The starting design is an antibody Fv that sits mainly on the loops of its target, a cupin type-2 domain-containing protein. All structures and outcomes here are computed, not measured in an assay.

The target sequence is: MPPAKINLAEKLNQFTEHWSPKIIAPYEDYQFKLAKLKGEFVWHSHPESDEAFLVLDGVLRLDFRDGSVSVGQGEMLVVPKGVEHKPSAEFPCQVMVLVRAGTVNTGNAPVSELTSDPTASI

The starting design is: VH: QVQLVQSGAEVKKPGSSVKVSCKASGYTSSHYFVHWVRQAPGQGLEWMGEILPAYGLTDYNQRFKGRVTITADESTSTAYMELSSLRSEDTAVYYCARDDGTPADVLSIWGQGTLVTVSS VL: DIVMTQTPLSLSVTPGQPASISCRSSQSLLSFLGKQSLHWYLQKPGQSPQLLIYEASNRFSGVPDRFSGSGSGTDFTLKISRVEAEDVGVYYCMQSYHIRYTFGQGTKLEIK

Here is the predicted structure of the unmutated complex.
């Protein structure tokens, strides 16, 4: 039996939460996740993991302390571990994220009981 | 099914502030935006702003920036909208609204509205 | 801000006759994945707005099939195949393509 194909559009239709990444597949000690983004998130960093963003729809703006980058549909950017960034989207934005298993989307920012569950999968 | 219940009508003087509450009952999640929309007498709907309760992330209509503050209390499933420096033209019905989770960004659930009257 | 323009602003209809309301946006509401972020609401007298049509053409749960939506990009239409007395109210289109939502001016529907 060949491995099952993952249809990203179908997976995106399975959740509607914002800023709540969902695991869609493992990749060694990393995980592919899908997320729906809009508005401005918080400044944070991930000391234990690089974080790749691949934009599937919309435009993701990533602010860094020394500049900003806009990542459009079909483009990607890797934030190295330890690098502080603030994601935002002026239009609803759908992304795939590759990050080490167990990474919390708020990173080193203050954590509330209501932050997303890093183990949530679909 | 989620229901939104708002605080009661208020009468305010110019220059004061008002804080309207919006309590969610039933099944809900903190990862859905709560929106505020107002309607002046005989006029259309005007989006004021939003909050994502899980992170306290807000965005505001620029016409209200500086006068409106939207907050949330997750322990009570309640969002709040505070409008300061009230003027007579702020007399309106204030609604909270959100989606029911499918699809996102479609205001499918509305509170009953809160009339705020600003008069001397 | 994305400007939403409705026409007509007022509509008087004999019961049982069709009605049509147009909504035009100042920019396309179509995403790369084909989502149309245009929605229609009805506000009956004395009530909160209620969702009728989402994503241009999908009827919300409980909405009668005499309501239909169509259009793409910047031009959208809400149609009522046979107007009934309970359809009286103000109809609004809304875009959620941009994070800052905007509504059309409203179309008041009355029965002649």

Residues are numbered sequentially along each chain, not by an antibody scheme. The heavy-chain loops cover target Thr16 to Ser20, with CDR-H2 reaching toward target Phe41 and Asn105. Target Lys38 forms salt bridges with heavy-chain Glu50 and Asp105 and a hydrogen bond with light-chain Tyr101. Light-chain CDR-L1 meets target Asp57, while CDR-L3 lies along target Glu90 and Phe91. Each step is compared with the baseline, the best design so far.

Does heavy-chain Leu52Gln make the binder–target association less stable? Yes, it is predicted to be far less stable. This CDR-H2 leucine rests against target His18 and Trp19, and with glutamine no reliable binding arrangement emerges. A polar amide is probably a poor replacement for hydrocarbon against those rings.

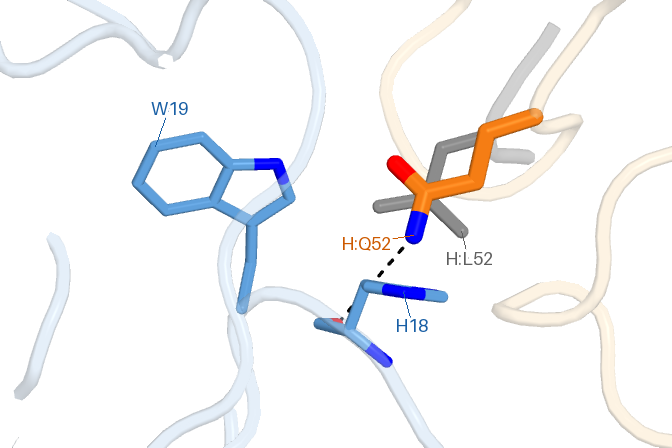
Heavy-chain Leu52Gln is shown with the old side chain in gray, the new one in orange, and target His18 and Trp19 in blue. Dashes in these pictures mark polar contacts in a single prediction; the description keeps to bonds found in a majority of the models.

Might the heavy-chain Gly101Tyr variant be expected to bind more poorly? No, predicted binding is similar, and the baseline stays. The backbone of this CDR-H3 glycine hydrogen-bonds to target Thr16. Tyrosine only grazes that threonine, which also loses its bond to heavy-chain Tyr32, so neither bond seems essential.

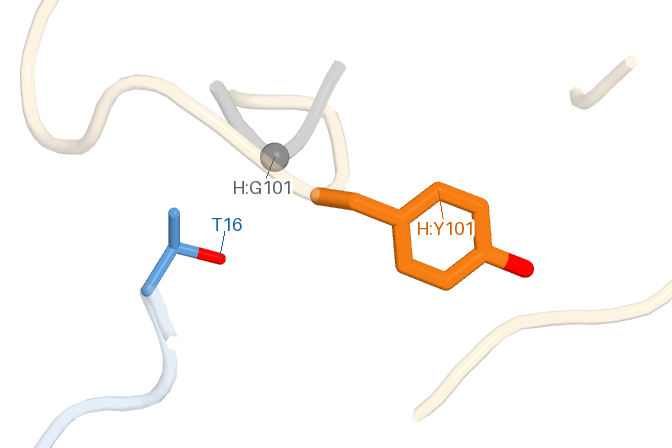
Heavy-chain Gly101Tyr is shown beside target Thr16.

Is heavy-chain Phe33Trp harmful or helpful to the complex? Very harmful, by prediction. The CDR-H1 phenylalanine lies against target His18 and Lys38, whereas the tryptophan variant cannot be placed with confidence. The larger ring may be hard to accommodate.

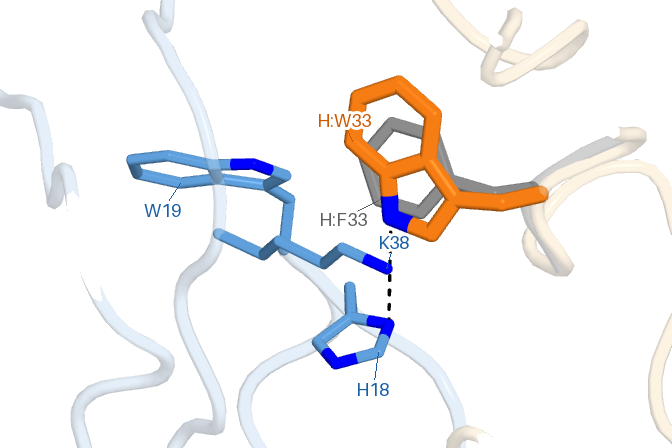
Heavy-chain Phe33Trp is shown with target His18, Trp19 and Lys38.

Is binding worse or better with heavy-chain Phe33Asp? It is predicted to be far worse. Aspartate could in principle pair with target Lys38, but no dependable complex results. It likely sacrifices the ring's packing on target His18 and Lys38 while adding charge near a lysine that already has acidic partners.

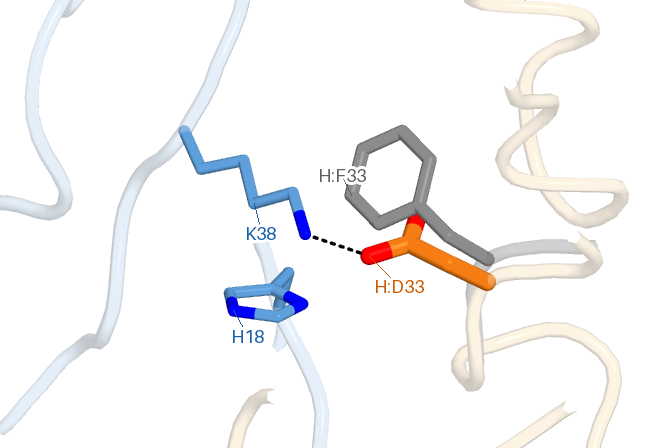
Heavy-chain Phe33Asp is shown with target His18 and Lys38.

Does light-chain Phe32Asp make the association less stable? No, the modelled association becomes more stable, and this variant becomes the baseline. Like phenylalanine, the CDR-L1 aspartate touches target Gln73 and bonds through its backbone to target Asp57. It adds packing against Asp57 and a hydrogen bond to the backbone of target Gly58. These gains apparently outweigh the cost of bringing like charges together.

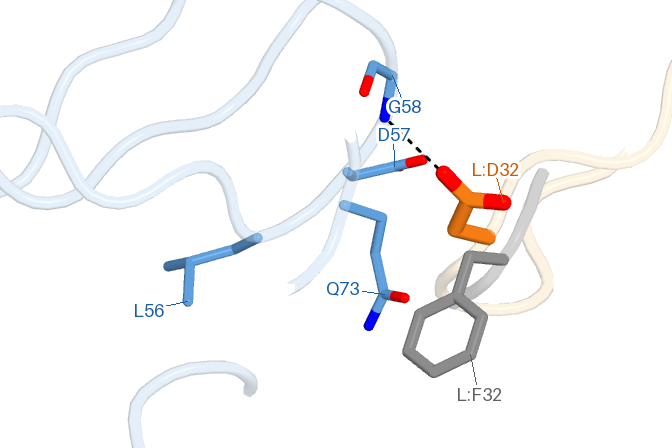
Light-chain Phe32Asp is shown with target Leu56, Asp57, Gly58 and Gln73.

Might heavy-chain His35Arg weaken binding? Yes, much poorer binding is expected. This CDR-H1 histidine only brushes target Lys38, yet arginine leaves the binder without a trustworthy placement. A long, positive side chain may crowd or repel the lysine.

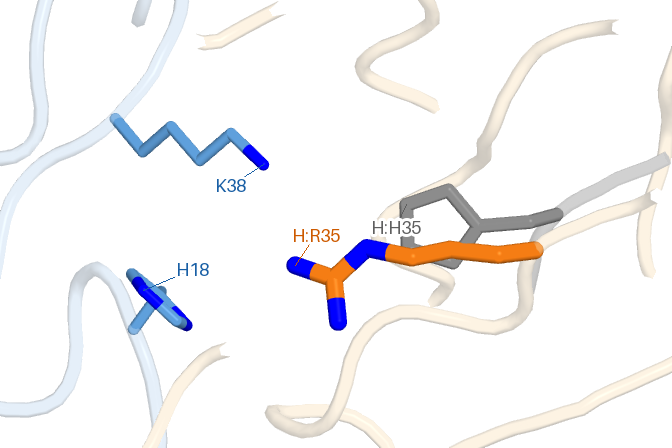
Heavy-chain His35Arg is shown near target His18 and Lys38.

Is light-chain Ile99Asn harmful or helpful? Neither; it is predicted to be roughly neutral and is not kept. The CDR-L3 isoleucine contacts target Lys38, Gly39 and Glu90, and pairs backbone to backbone with Glu90. Asparagine preserves that pairing, trades contact with Gly39 for target Phe91, and bonds to the backbones of target Ala89 and Glu90. Elsewhere, light-chain Lys35 gains a bond to target Asn13, while heavy-chain Tyr32 loses its bond to target Thr16 and heavy-chain Asp105 its packing on target Lys38. Gains and losses seem to cancel.

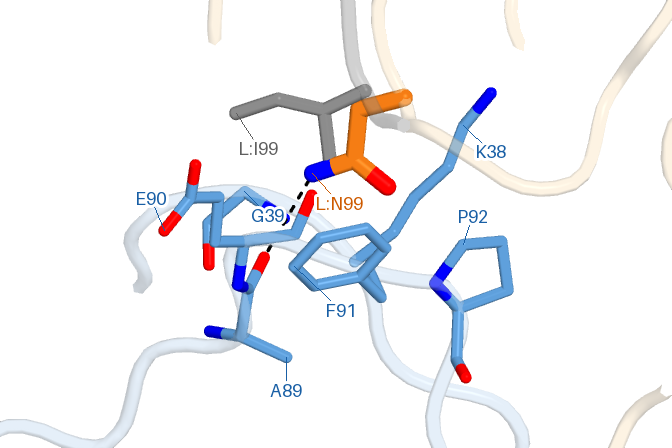
Light-chain Ile99Asn is shown with target Lys38, Gly39 and Ala89 to Pro92.

Is binding worse or better with heavy-chain Tyr55Leu? Worse, as computed. The CDR-H2 tyrosine nestles among target Trp19, Phe41, Thr106 and Thr115, hydrogen-bonding to target Asn105 and the Trp19 backbone. Leucine retains only the packing on Trp19 and Phe41, which suggests that hydrophobicity cannot replace tyrosine's reach and hydroxyl.

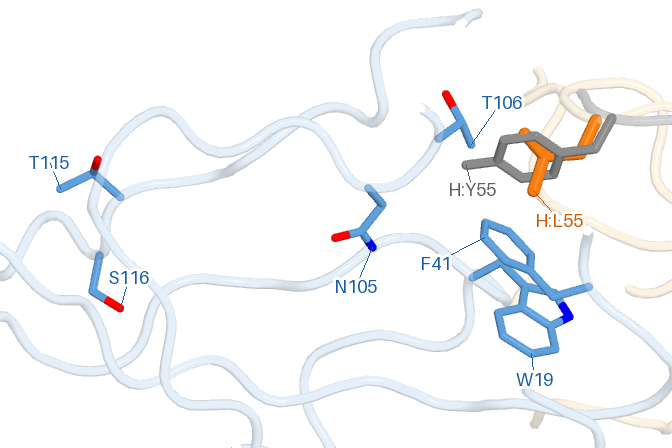
Heavy-chain Tyr55Leu is shown with target Trp19, Phe41, Asn105, Thr106, Thr115 and Ser116.

Does light-chain Asp32Leu destabilize the association? Yes, predicted stability falls sharply. Leucine keeps the backbone bond to target Asp57 and the contact with target Gln73, but loses the packing on Asp57 and the bond to target Gly58. Like the earlier phenylalanine, its side chain cannot accept a hydrogen bond, which may explain part of the drop.

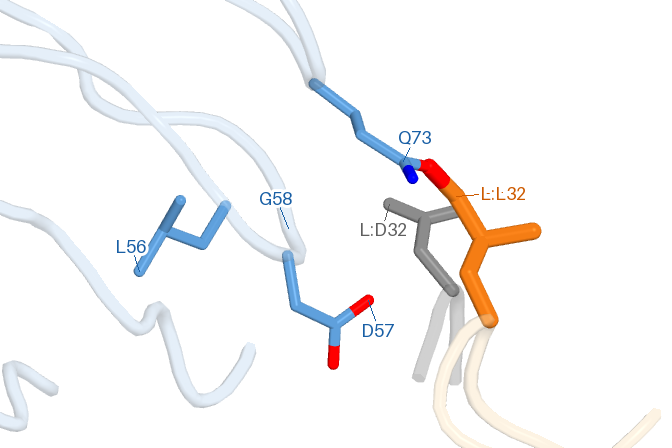
Light-chain Asp32Leu is shown with target Leu56, Asp57, Gly58 and Gln73.

Might heavy-chain Phe33Trp give poorer binding on the baseline that carries light-chain Asp32? Yes, poorer binding is expected here too. This time tryptophan can be placed, keeping phenylalanine's contacts with target His18 and Lys38 and adding a hydrogen bond to His18. The contacts do not explain the loss.

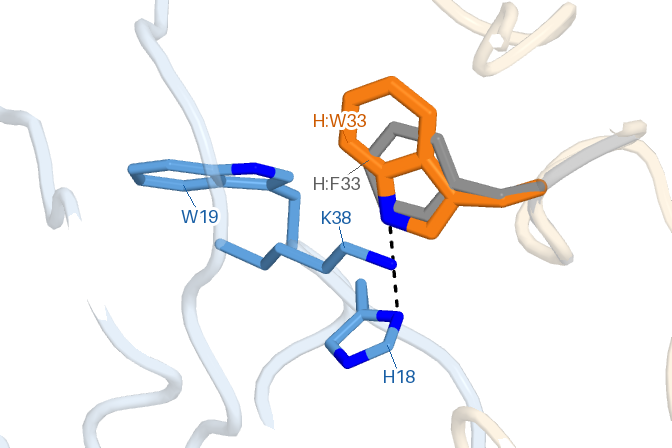
Heavy-chain Phe33Trp is shown beside target His18, Trp19 and Lys38.

Is light-chain Asp32Lys harmful or helpful to the complex? Harmful, the prediction says. Lysine keeps the backbone bond to target Asp57 but forms no salt bridge with it. The bond to target Gly58 disappears, as does the one from light-chain Ser31 to target Asp57. Taken with phenylalanine and leucine, this suggests that hydrogen-bond geometry matters more here than opposite charge.

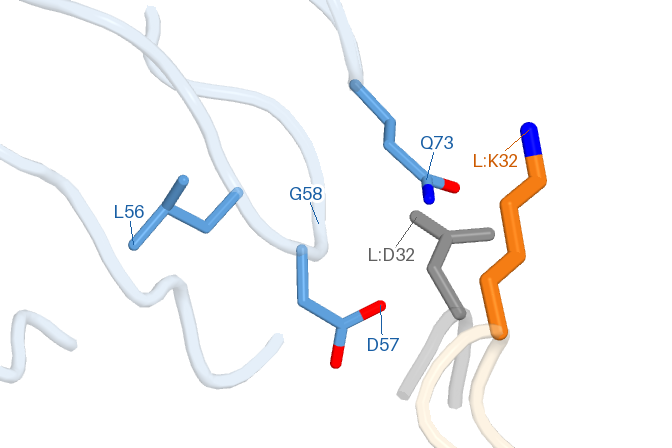
Light-chain Asp32Lys is shown with target Leu56, Asp57, Gly58 and Gln73.

Is binding worse or better with light-chain Leu33Asn? Predicted binding is worse. Both residues touch target Asp57 from CDR-L1, and asparagine adds a bond to it through its own backbone. However, light-chain Ser31 loses its bond to target Asp57, and light-chain Asp32 loses both its packing there and its bond to target Gly58. Leucine may help hold its neighbors in position.

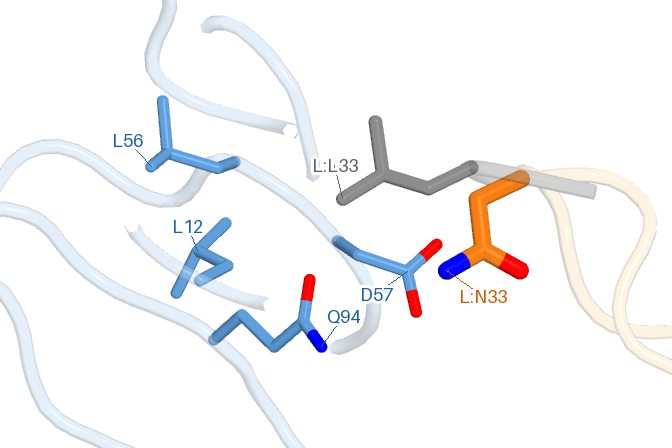
Light-chain Leu33Asn is shown with target Leu12, Leu56, Asp57 and Gln94.

Does heavy-chain Ala104Met make the association less stable? No, computed stability is about the same, and alanine stays. This CDR-H3 alanine touches only target Thr16, while methionine also reaches target His18 and Lys36. Heavy-chain Asp105 stops packing against target Lys38, perhaps offsetting the gain.

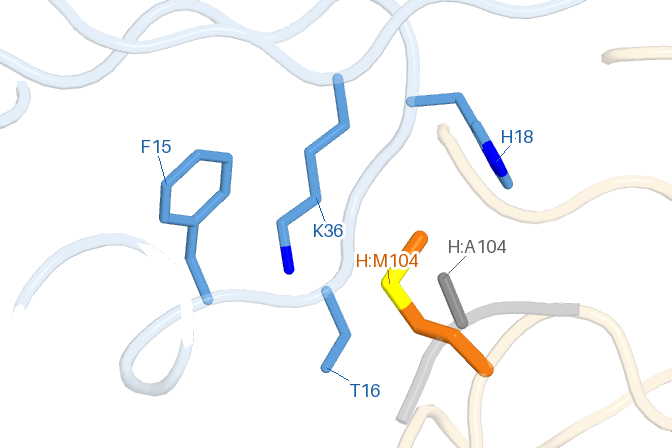
Heavy-chain Ala104Met is shown with target Phe15, Thr16, His18 and Lys36.

Might the heavy-chain Pro103Val variant bind more poorly? No, it is expected to bind better, and it becomes the baseline. Both proline and valine merely skim target Thr16, so direct contact does not explain the gain. Heavy-chain Asp99 replaces heavy-chain Tyr32 as a hydrogen-bond partner of that threonine, and light-chain Ile99 reaches target Phe91, though some heavy-chain packing on target His18 and Lys38 is lost. Removing proline's backbone constraint may let CDR-H3 settle more favorably.

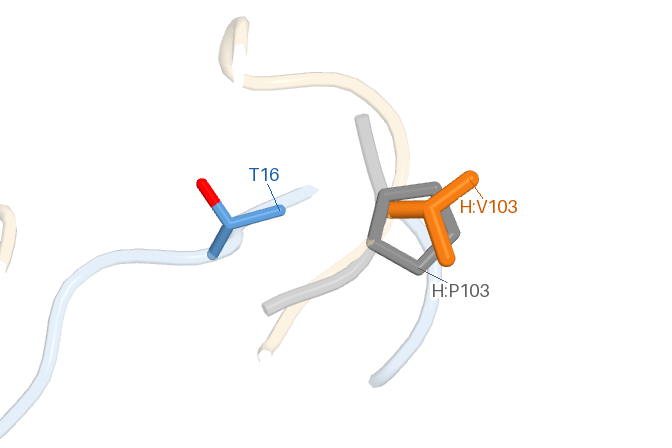
Heavy-chain Pro103Val is shown near target Thr16.

Is light-chain Ile99Tyr harmful or helpful? It is predicted to be harmful. Tyrosine still touches target Lys38 and Glu90 and exchanges target Phe91 for Gly39 and Ala89, but the backbone pairing with Glu90 is gone. Isoleucine and asparagine both support that pairing, so the bulky ring may push the backbones apart.

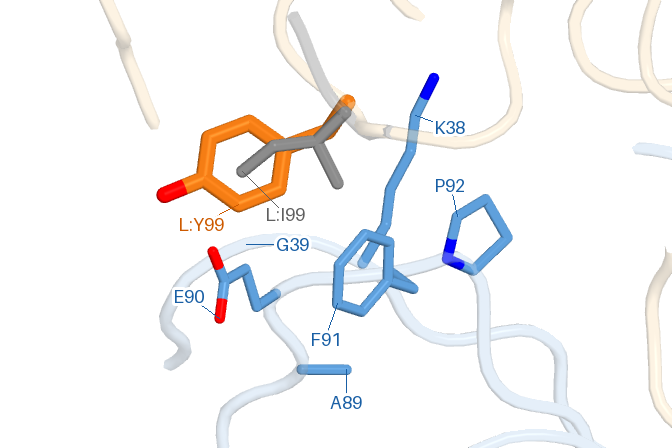
Light-chain Ile99Tyr is shown with target Lys38, Gly39 and Ala89 to Pro92.

Is binding worse or better with heavy-chain Tyr55Asp? Worse, as modelled. Aspartate touches only target Leu114, giving up tyrosine's hydrogen bonds and its packing on target Trp19, Phe41 and Thr106. Heavy-chain Leu57 also loses contact with target Phe41. Like leucine, a short polar residue appears unable to do the aromatic side chain's job.

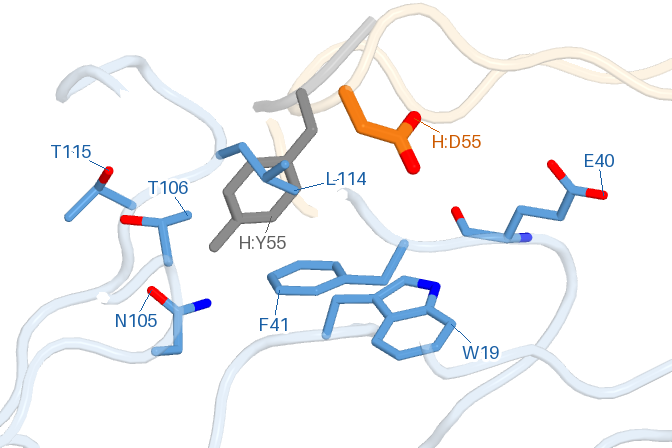
Heavy-chain Tyr55Asp is shown with target residues including Trp19, Phe41, Asn105 and Leu114.

Does heavy-chain Tyr32Ile make the association less stable? No, it is predicted to become more stable, and the substitution joins the baseline. The CDR-H1 tyrosine lies against target Thr16 and Glu17, whereas isoleucine touches only Glu17. Heavy-chain Ser29 now meets target Glu17, and heavy-chain Asp99 packs against target Thr16. The smaller side chain may let these neighbors approach.

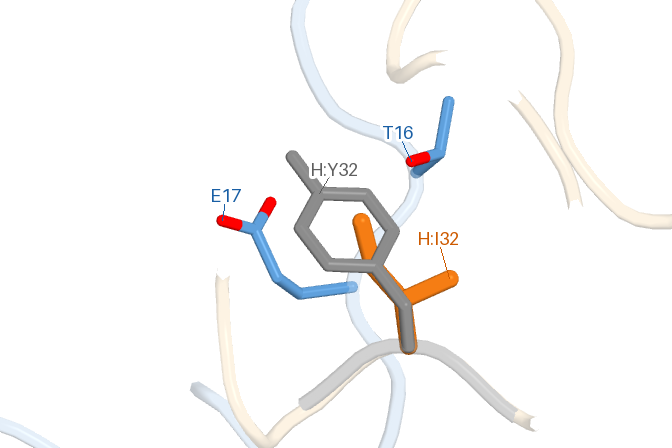
Heavy-chain Tyr32Ile is shown with target Thr16 and Glu17.

The best design of the series combines heavy-chain Tyr32Ile + Pro103Val with light-chain Phe32Asp. It has a confidently modelled interface and is predicted to bind far better than the start.

Its sequence is: VH: QVQLVQSGAEVKKPGSSVKVSCKASGYTSSHIFVHWVRQAPGQGLEWMGEILPAYGLTDYNQRFKGRVTITADESTSTAYMELSSLRSEDTAVYYCARDDGTVADVLSIWGQGTLVTVSS VL: DIVMTQTPLSLSVTPGQPASISCRSSQSLLSDLGKQSLHWYLQKPGQSPQLLIYEASNRFSGVPDRFSGSGSGTDFTLKISRVEAEDVGVYYCMQSYHIRYTFGQGTKLEIK

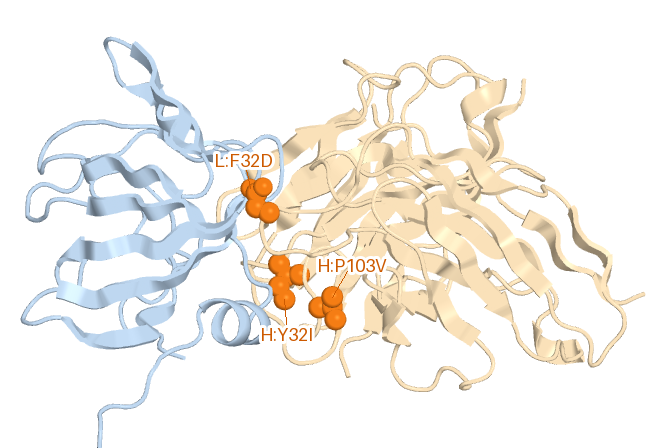
The whole final complex is shown with the target in pale blue, the binder in pale orange, and side chains that differ from the start as orange spheres.

Against this target, the predictions favor a hydrophobic and aromatic heavy-chain core: Phe33 against target His18 and Lys38, Leu52 against target His18 and Trp19, and Tyr55 both packing and hydrogen-bonding around target Trp19, Phe41 and Asn105. The best design also keeps heavy-chain Glu50 and Asp105 and light-chain Tyr101 around target Lys38. Near target Thr16 and Glu17, the predictions prefer aliphatic heavy-chain Ile32 and Val103, apparently for what they allow their neighbors to do.

On the light-chain side, they favor Asp32 bonding to the target Gly58 backbone, Leu33 beside it, and a medium-sized residue at position 99 that preserves backbone pairing with target Glu90. They disfavor phenylalanine, leucine or lysine at light-chain 32, asparagine at light-chain 33 and tyrosine at light-chain 99. They also argue against arginine at heavy-chain 35 and against shrinking, enlarging or adding polarity to the heavy-chain core, even when the substitution offers a new hydrogen bond.